# Designing a minibinder for LolB

The target is the outer-membrane lipoprotein LolB from Tibeticola.

Target sequence: MKRRCWLLAAGGMLLVGCATTPRPDTIQPALGRHNHWQGRFALRVDDGQDQAFYAPFELHGNMQEAWLRLYSPIGTVLAELRWGPGGAQLNRDGRIELYDSPESMSEALLGTRIPFAAWFDWLDGIPTEAPGWAVDLANYPMGRLHAVRTDPQPSVDLRIILEDARSS

Starting binder sequence: MSEEERREWLREVRLEFLAGYLAMLARRARSGGEPEPDPEEVEMMAEAARHALRQLIRDEERRRRQ

A model of the two together, with the target as the first chain:
């Protein structure tokens, strides 16, 4: 009796694994166009410097005019990327630097050019092509997306957990 | 942004990330009522923390040689 209960407890280790199954997000992103997103991303650039970045983010706008805020785990603003007809502006801790494009800002800040035109579509569940990138939207209804750039080198891995998407 | 400015900014970002990550872990350990963390997010954060720590150690070793 006690030994069989111990074996059932060992089988319970498998149930613990099931208990850690990711629960669906409280938000399933609706199909369609949005202009505001909140979530978390992880970015790794495999360039021998082991560049990795993780941040909560808030994105507002569209490819023509937008802002992207990156946060610390405790909610302080690490950086804000803002762009529009007049150019691109990086604000970090009150210091403002101007850039030619949002892509050049992401390269300066994160070590790689983010394909923002495609990224806006990916955040809406649309698998728009970006040269050298492969996007996996199979888990988009669960608020997950994964994109990998293998060309050009170095390779880039981008993972997003989307918590909110809305049209205003 | 100069390369030196970028390096210093990244150092500060990594320190702030690690401090916030540790504060989050401490809060979770004290609170029995917090929701179970998403396993994928836990893996993402842990990986970022290991990389941030590795880079800070590398930077410190470089400074000690100067």
């Amino acid at each position: 009796m006690k030994r069989r209960c111990w074996l059932l407890a060992a089988g319970g280790m498998l149930l613990v694994g099931c208990a850690t199954t990711p629960r669906p997000d409280t938000i399933q992103p609706a199909l369609g166009r949005h202009n505001h997103w909140q979530g978390r991303f992880a970015l790794r650039v495999d360039d021998g410097q082991d560049q990795a970045f993780y941040a909560p983010f808030e994105l507002h706008g569209n490819m023509q005019e937008a802002w992207l805020r990156l946060y610390s785990p405790i909610g302080t603003v690490l950086a804000e990327l803002r762009w529009g007809p007049g150019g691109a502006q990086l604000n970090r801790d009150g210091r403002i630097e101007l850039y030619d494009s949002p892509e050049s800002m992401s390269e300066a800040l994160l070590g790689t050019r983010i394909p923002f035109a495609a990224w806006f579509d990916w955040l809406d569940g649309i698998p728009t092509e970006a040269p050298g990138w492969a996007v996996d939207l199979a888990n988009y209804p669960m608020g997950r997306l994964h994109a990998v750039r293998t060309d050009p080198q170095p390779s880039v891995d981008l993972r997003i957990i989307l918590e909110d998407a809305r049209s205003s | 942004m100069s390369e030196e400015e970028r390096r210093e900014w990244l150092r500060e970002v990594r320190l702030e990330f690690l401090a916030g990550y540790l504060a989050m872990l401490a809060r979770r350990a004290r609170s029995g009522g917090e929701p179970e963390p998403d396993p994928e997010e836990v893996e993402m954060m842990a990986e970022a923390a290991r990389h941030a720590l590795r880079q800070l150690i590398r930077d410190e070793e470089r400074r000690r040689r100067q």

All structures and binding outcomes here come from computation, and none has been measured.

## Both helices and the target's strands

Q: I'm worried that F17Y with P39L might wreck binding. Should I be?

A: No, predicted binding holds steady. In the binder's first helix, Y17 rests against the target's Y54 and P73 just as F17 does, so the added hydroxyl appears to contribute little. In the second helix, neither P39 nor L39 keeps hold of the target. The starting binder remains the parent sequence.

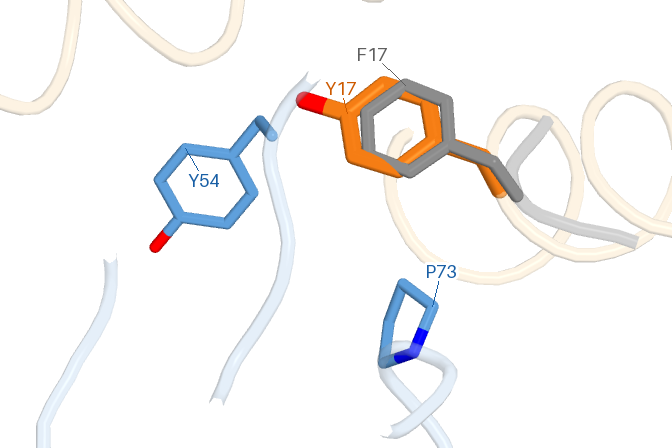
F17Y beside the target's Y54 and P73, with the old side chain gray, the new one orange and target residues blue. In every panel, a dashed line is a polar contact in that particular model; some don't hold up in repeat predictions, and the text doesn't count them.

Q: Does E47W leave the binder's affinity intact?

A: Yes, modelled affinity is intact. This second-helix position trades a salt bridge with the target's R44 for packing against A42 and R44. The binder shifts, gaining and losing contacts elsewhere, and the exchanges seem to cancel. The change is not kept.

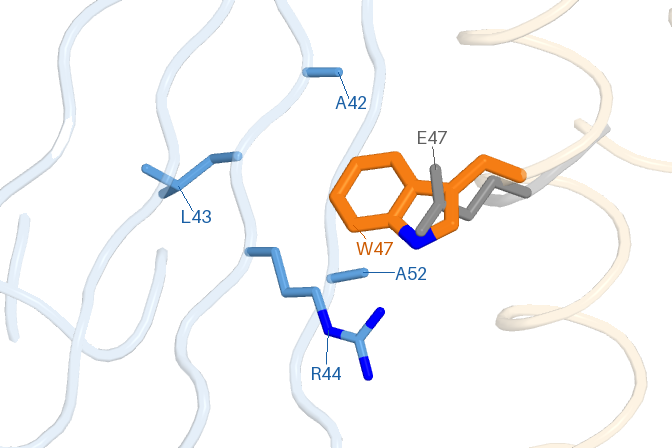
E47W with the target's A42, L43, R44 and A52.

Q: What happens to binding when the binder carries E5Y?

A: Binding is predicted to stay level. E5, early in the first helix, lies near the target's likewise negative E97. Tyrosine removes that pairing, hydrogen-bonds to the backbone of the target's R92 and leans on R95. These favorable-looking contacts don't explain the flat result, and E5 stays.

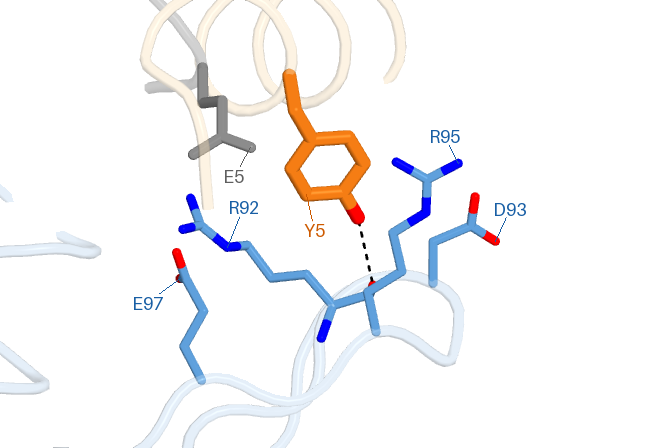
E5Y with the target's R92, D93, R95 and E97.

Q: Does M44N strengthen binding?

A: No, predicted binding gets weaker. From the second helix, M44 nestles among the target's F41, A42, Y54, R159 and I161. With asparagine, the model cannot place the binder reliably. A short, polar side chain probably cannot replace methionine's long, flexible, nonpolar one, and the parent sequence keeps M44.

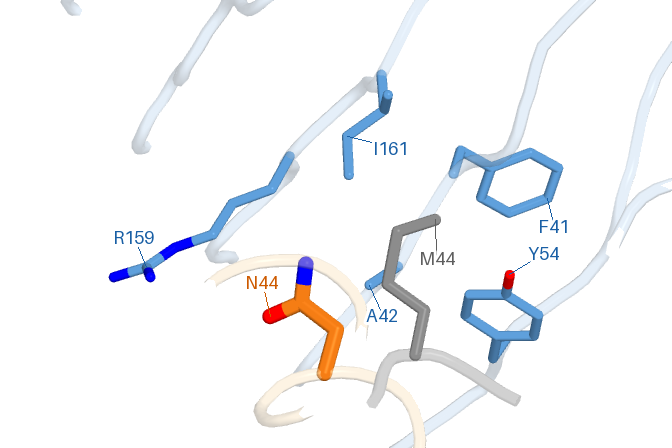
M44N with the target's F41, A42, Y54, R159 and I161.

Q: Tell me plainly, does E47Y help or harm binding?

A: Neither, in the prediction. Like tryptophan, tyrosine lies against the target's R44 in place of the salt bridge. Arginine can pair with an acid or stack with a ring, which may be why either serves. E47 stays.

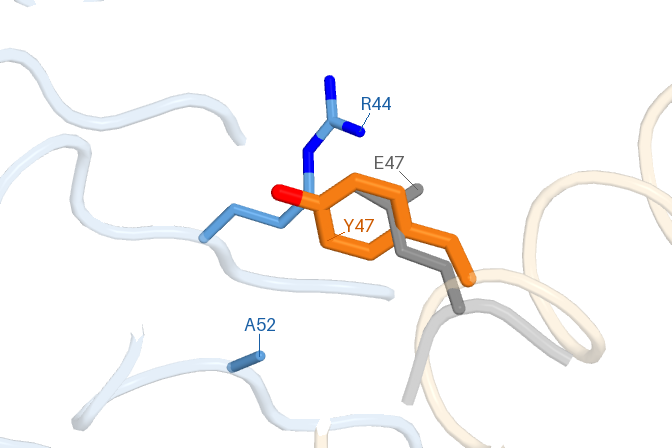
E47Y with the target's R44 and A52.

Q: Should R54W be avoided?

A: Not necessarily, since it is computed to be neutral. The binder's R54, late in the second helix, forms a salt bridge with D50 in a target loop, while tryptophan finds no lasting partner. The bridge appears dispensable, though the parent sequence retains it.

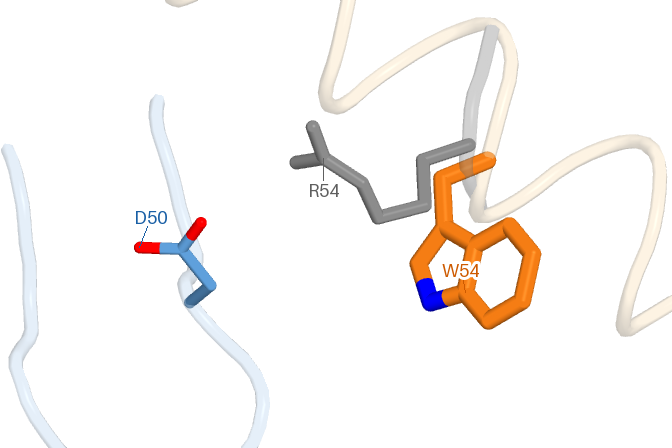
R54W with the target's D50.

Q: Should I worry that M45F might wreck binding?

A: No, it seems to leave predicted binding alone. Methionine and phenylalanine both press on the target's Y54, so either nonpolar shape apparently fits this second-helix position. The binder's E41 loses its hold on Y54, while its M1 gains contacts elsewhere. The change is set aside.

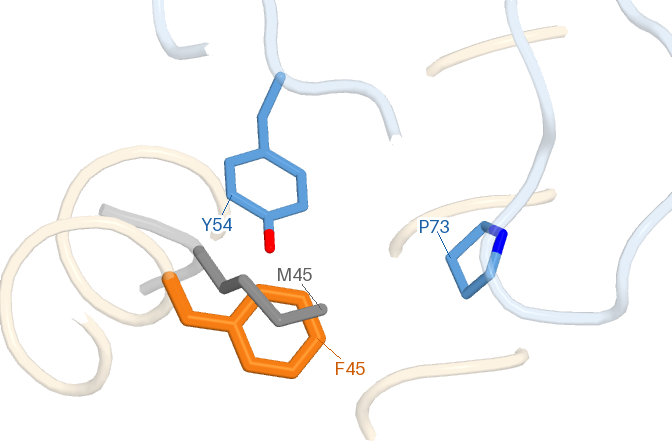
M45F with the target's Y54 and P73.

## Around the target's I74, Y54 and R92

Q: Is affinity preserved with A23E?

A: Predicted affinity actually increases. A23, in the first helix, makes no sustained contact, whereas glutamate reaches the target's I74. Isoleucine has no charge to pair with, so the benefit may come from the longer side chain's carbon atoms packing against it. This design becomes the parent sequence.

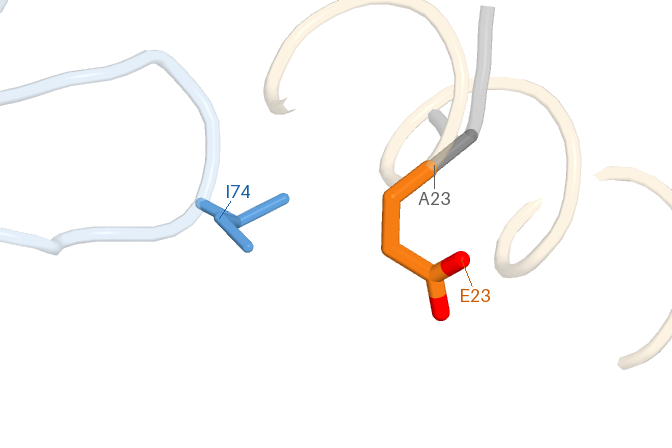
A23E with the target's I74.

Q: What happens when the binder carries M44P and R58I?

A: Binding is expected to deteriorate. Of methionine's former partners, P44 touches only the target's A42, and proline also tends to disrupt helices. Near the end of the same helix, I58 gives up arginine's glancing contact with the target's Q49. The earlier M44N result makes position 44 the likelier cause, though this design cannot separate the two. Both changes are dropped.

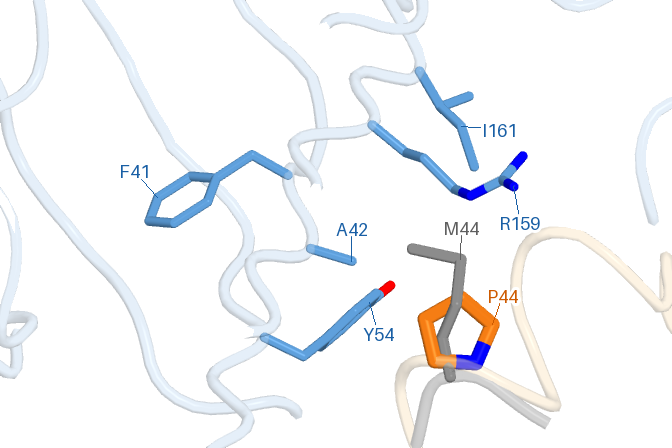
M44P with the target's F41, A42, Y54, R159 and I161.

Q: Do E12D and R58L together strengthen binding?

A: No, modelled binding stays about the same. The first helix's E12 forms a salt bridge with the target's R92, which the shorter aspartate does not maintain. The binder's L58 also stays clear of the target. Neither lost contact looks essential, and neither change is kept.

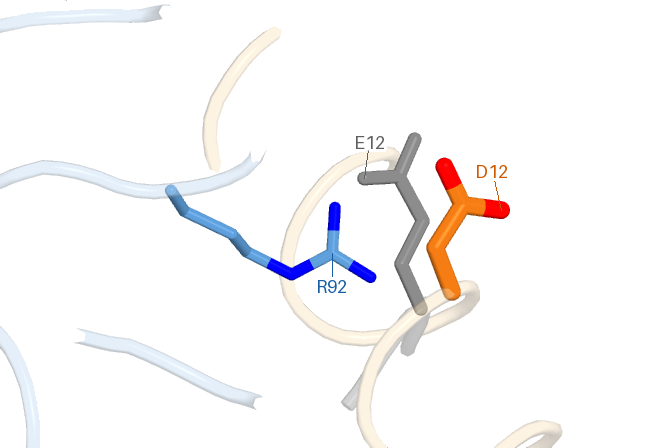
E12D with the target's R92.

## The second helix, from end to end

Q: Plainly, does E40R help or harm?

A: It harms predicted binding. The binder's E40 forms a salt bridge with the target's R144. Arginine still touches R144 but sets positive charge against positive charge, a likely source of the loss. The binder's E23 also slips off the target's I74. The parent sequence keeps E40.

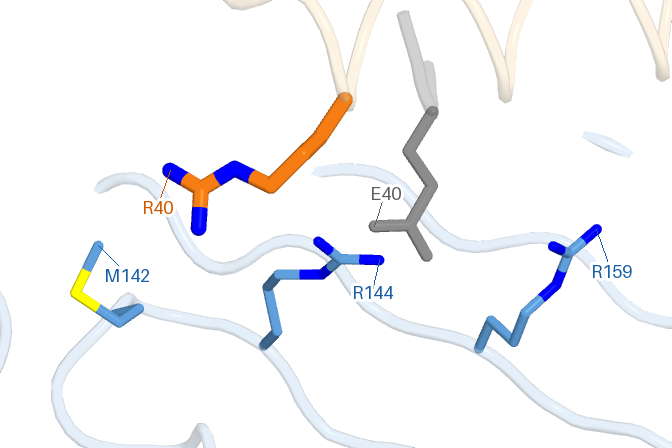
E40R with the target's M142, R144 and R159.

Q: Should H51S be avoided?

A: No, it boosts computed binding. The binder's H51 simply rests on the target's A52. Serine touches both D50 and A52 and hydrogen-bonds to their backbone. A small hydroxyl side chain probably fits close to the target's main chain, where a bulky ring cannot. This design, with A23E and H51S, is the new parent sequence.

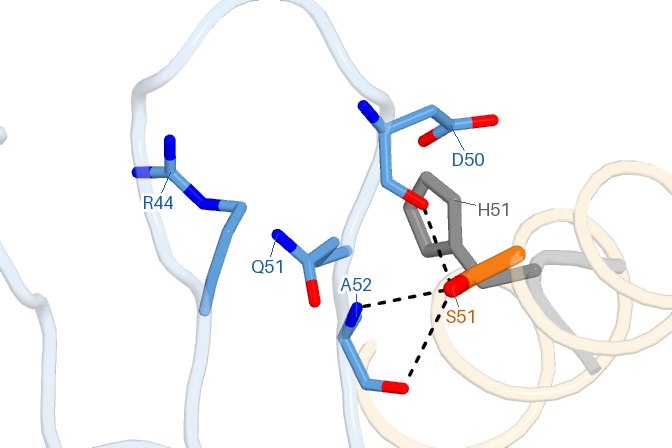
H51S with the target's R44, D50, Q51 and A52.

Q: Could R58A wreck binding?

A: No, the model suggests it leaves binding alone. In this parent sequence, R58 hydrogen-bonds to the backbone of the target's Q49. Alanine loses that bond at no evident cost, perhaps because water readily replaces such peripheral contacts. R58 is retained.

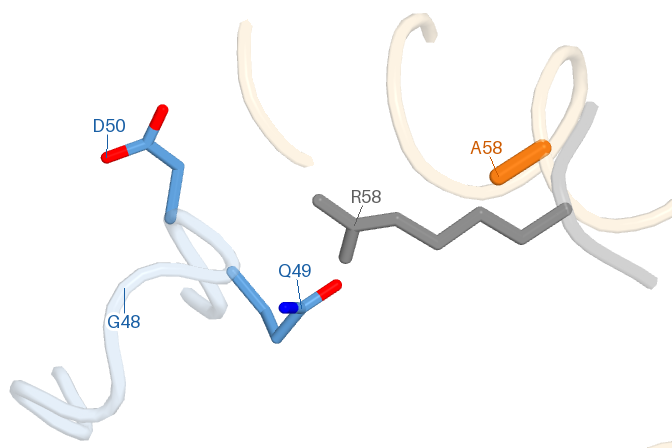
R58A with the target's G48, Q49 and D50.

## Charged contacts along both helices

Q: Do L10E and E12R leave affinity intact?

A: Affinity is in fact predicted to rise. Position 10, in the first helix, makes no lasting target contact as either residue. E12 has no steady partner in this parent sequence, but R12 forms a salt bridge with the target's D93. The binder's W9 also gains contact with D93, and its R58 pairs with the target's D50. The R12 bridge is a plausible explanation, but neither change is tested alone. Both enter the parent sequence.

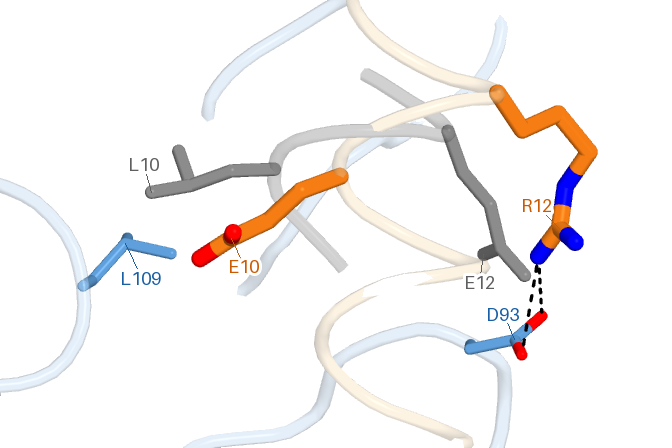
E12R and L10E with the target's D93 and L109.

Q: What happens to binding with E41A?

A: It probably stays level, according to the model. The second helix's E41 packs against the target's R40, Y54 and I161, with a salt bridge to R40 and a hydrogen bond to Y54. Alanine only grazes them. The binder's E40 picks up contact with I161, but the contacts don't fully explain why so much can go. E41 stays.

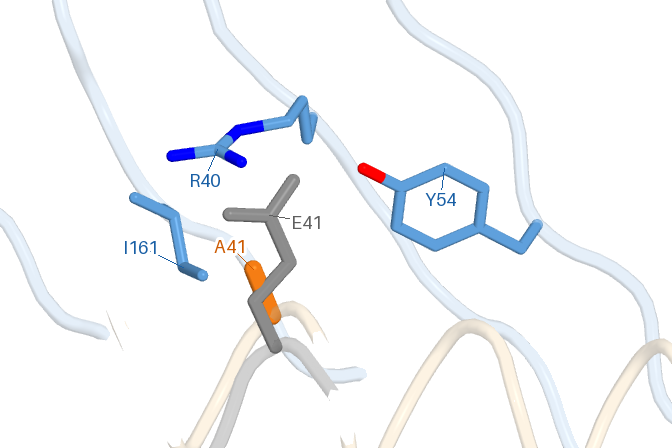
E41A with the target's R40, Y54 and I161.

Q: Does R58T strengthen binding?

A: No, predicted binding is about the same. Threonine gives up arginine's packing and backbone hydrogen bond with the target's Q49, and its salt bridge with D50. As with alanine, this end of the helix seems to contribute little. The parent sequence is unchanged.

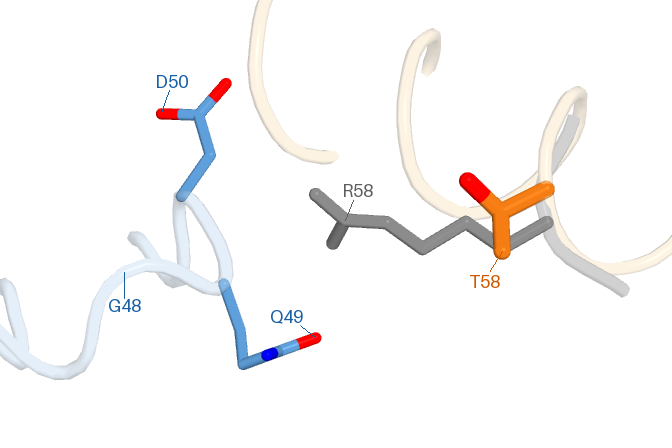
R58T with the target's G48, Q49 and D50.

## What LolB wants from a binder

The best design carries L10E, E12R, A23E and H51S. It is predicted to bind far better than the starting binder, and its interface is modelled with confidence.

Final binder sequence: MSEEERREWERRVRLEFLAGYLEMLARRARSGGEPEPDPEEVEMMAEAARSALRQLIRDEERRRRQ

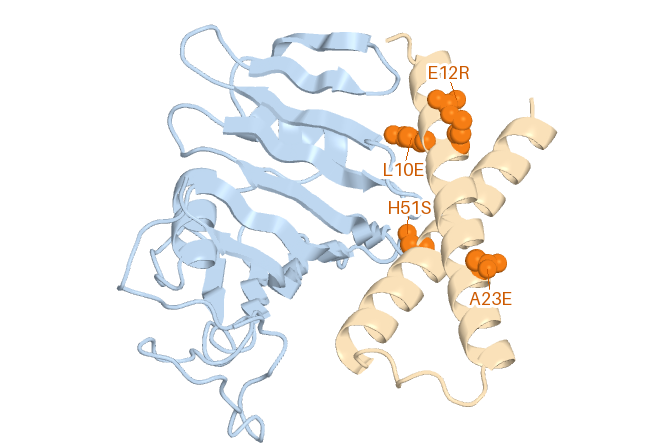
The whole final complex, with the target pale blue, the binder pale orange and side chains that differ from the start as orange spheres.

The predictions favor a long, nonpolar side chain at binder position 44, filling the patch around the target's F41, A42, Y54 and I161. Binder residues F17, M45 and A48 add packing on the target's Y54, while W9 and V13 rest on L109 and L78, respectively. Of these, only 17 and 45 are varied, and both accept an aromatic replacement.

Among polar contacts, the predictions favor an acid at binder position 40, facing the target's R144, and a small hydrogen-bonding residue at 51, against the backbone of D50 and A52. They also favor arginine at 12, facing the target's D93, when accompanied by glutamate at 10. Glutamate at 23 is preferred to alanine, although its contact with the target's I74 is not evident in the final complex.

Binder positions 5, 41, 47, 54 and 58 tolerate substitution, so a visible salt bridge need not matter to predicted binding. The changes the predictions argue against are a positive charge at 40 and a short polar residue, or probably proline, at 44.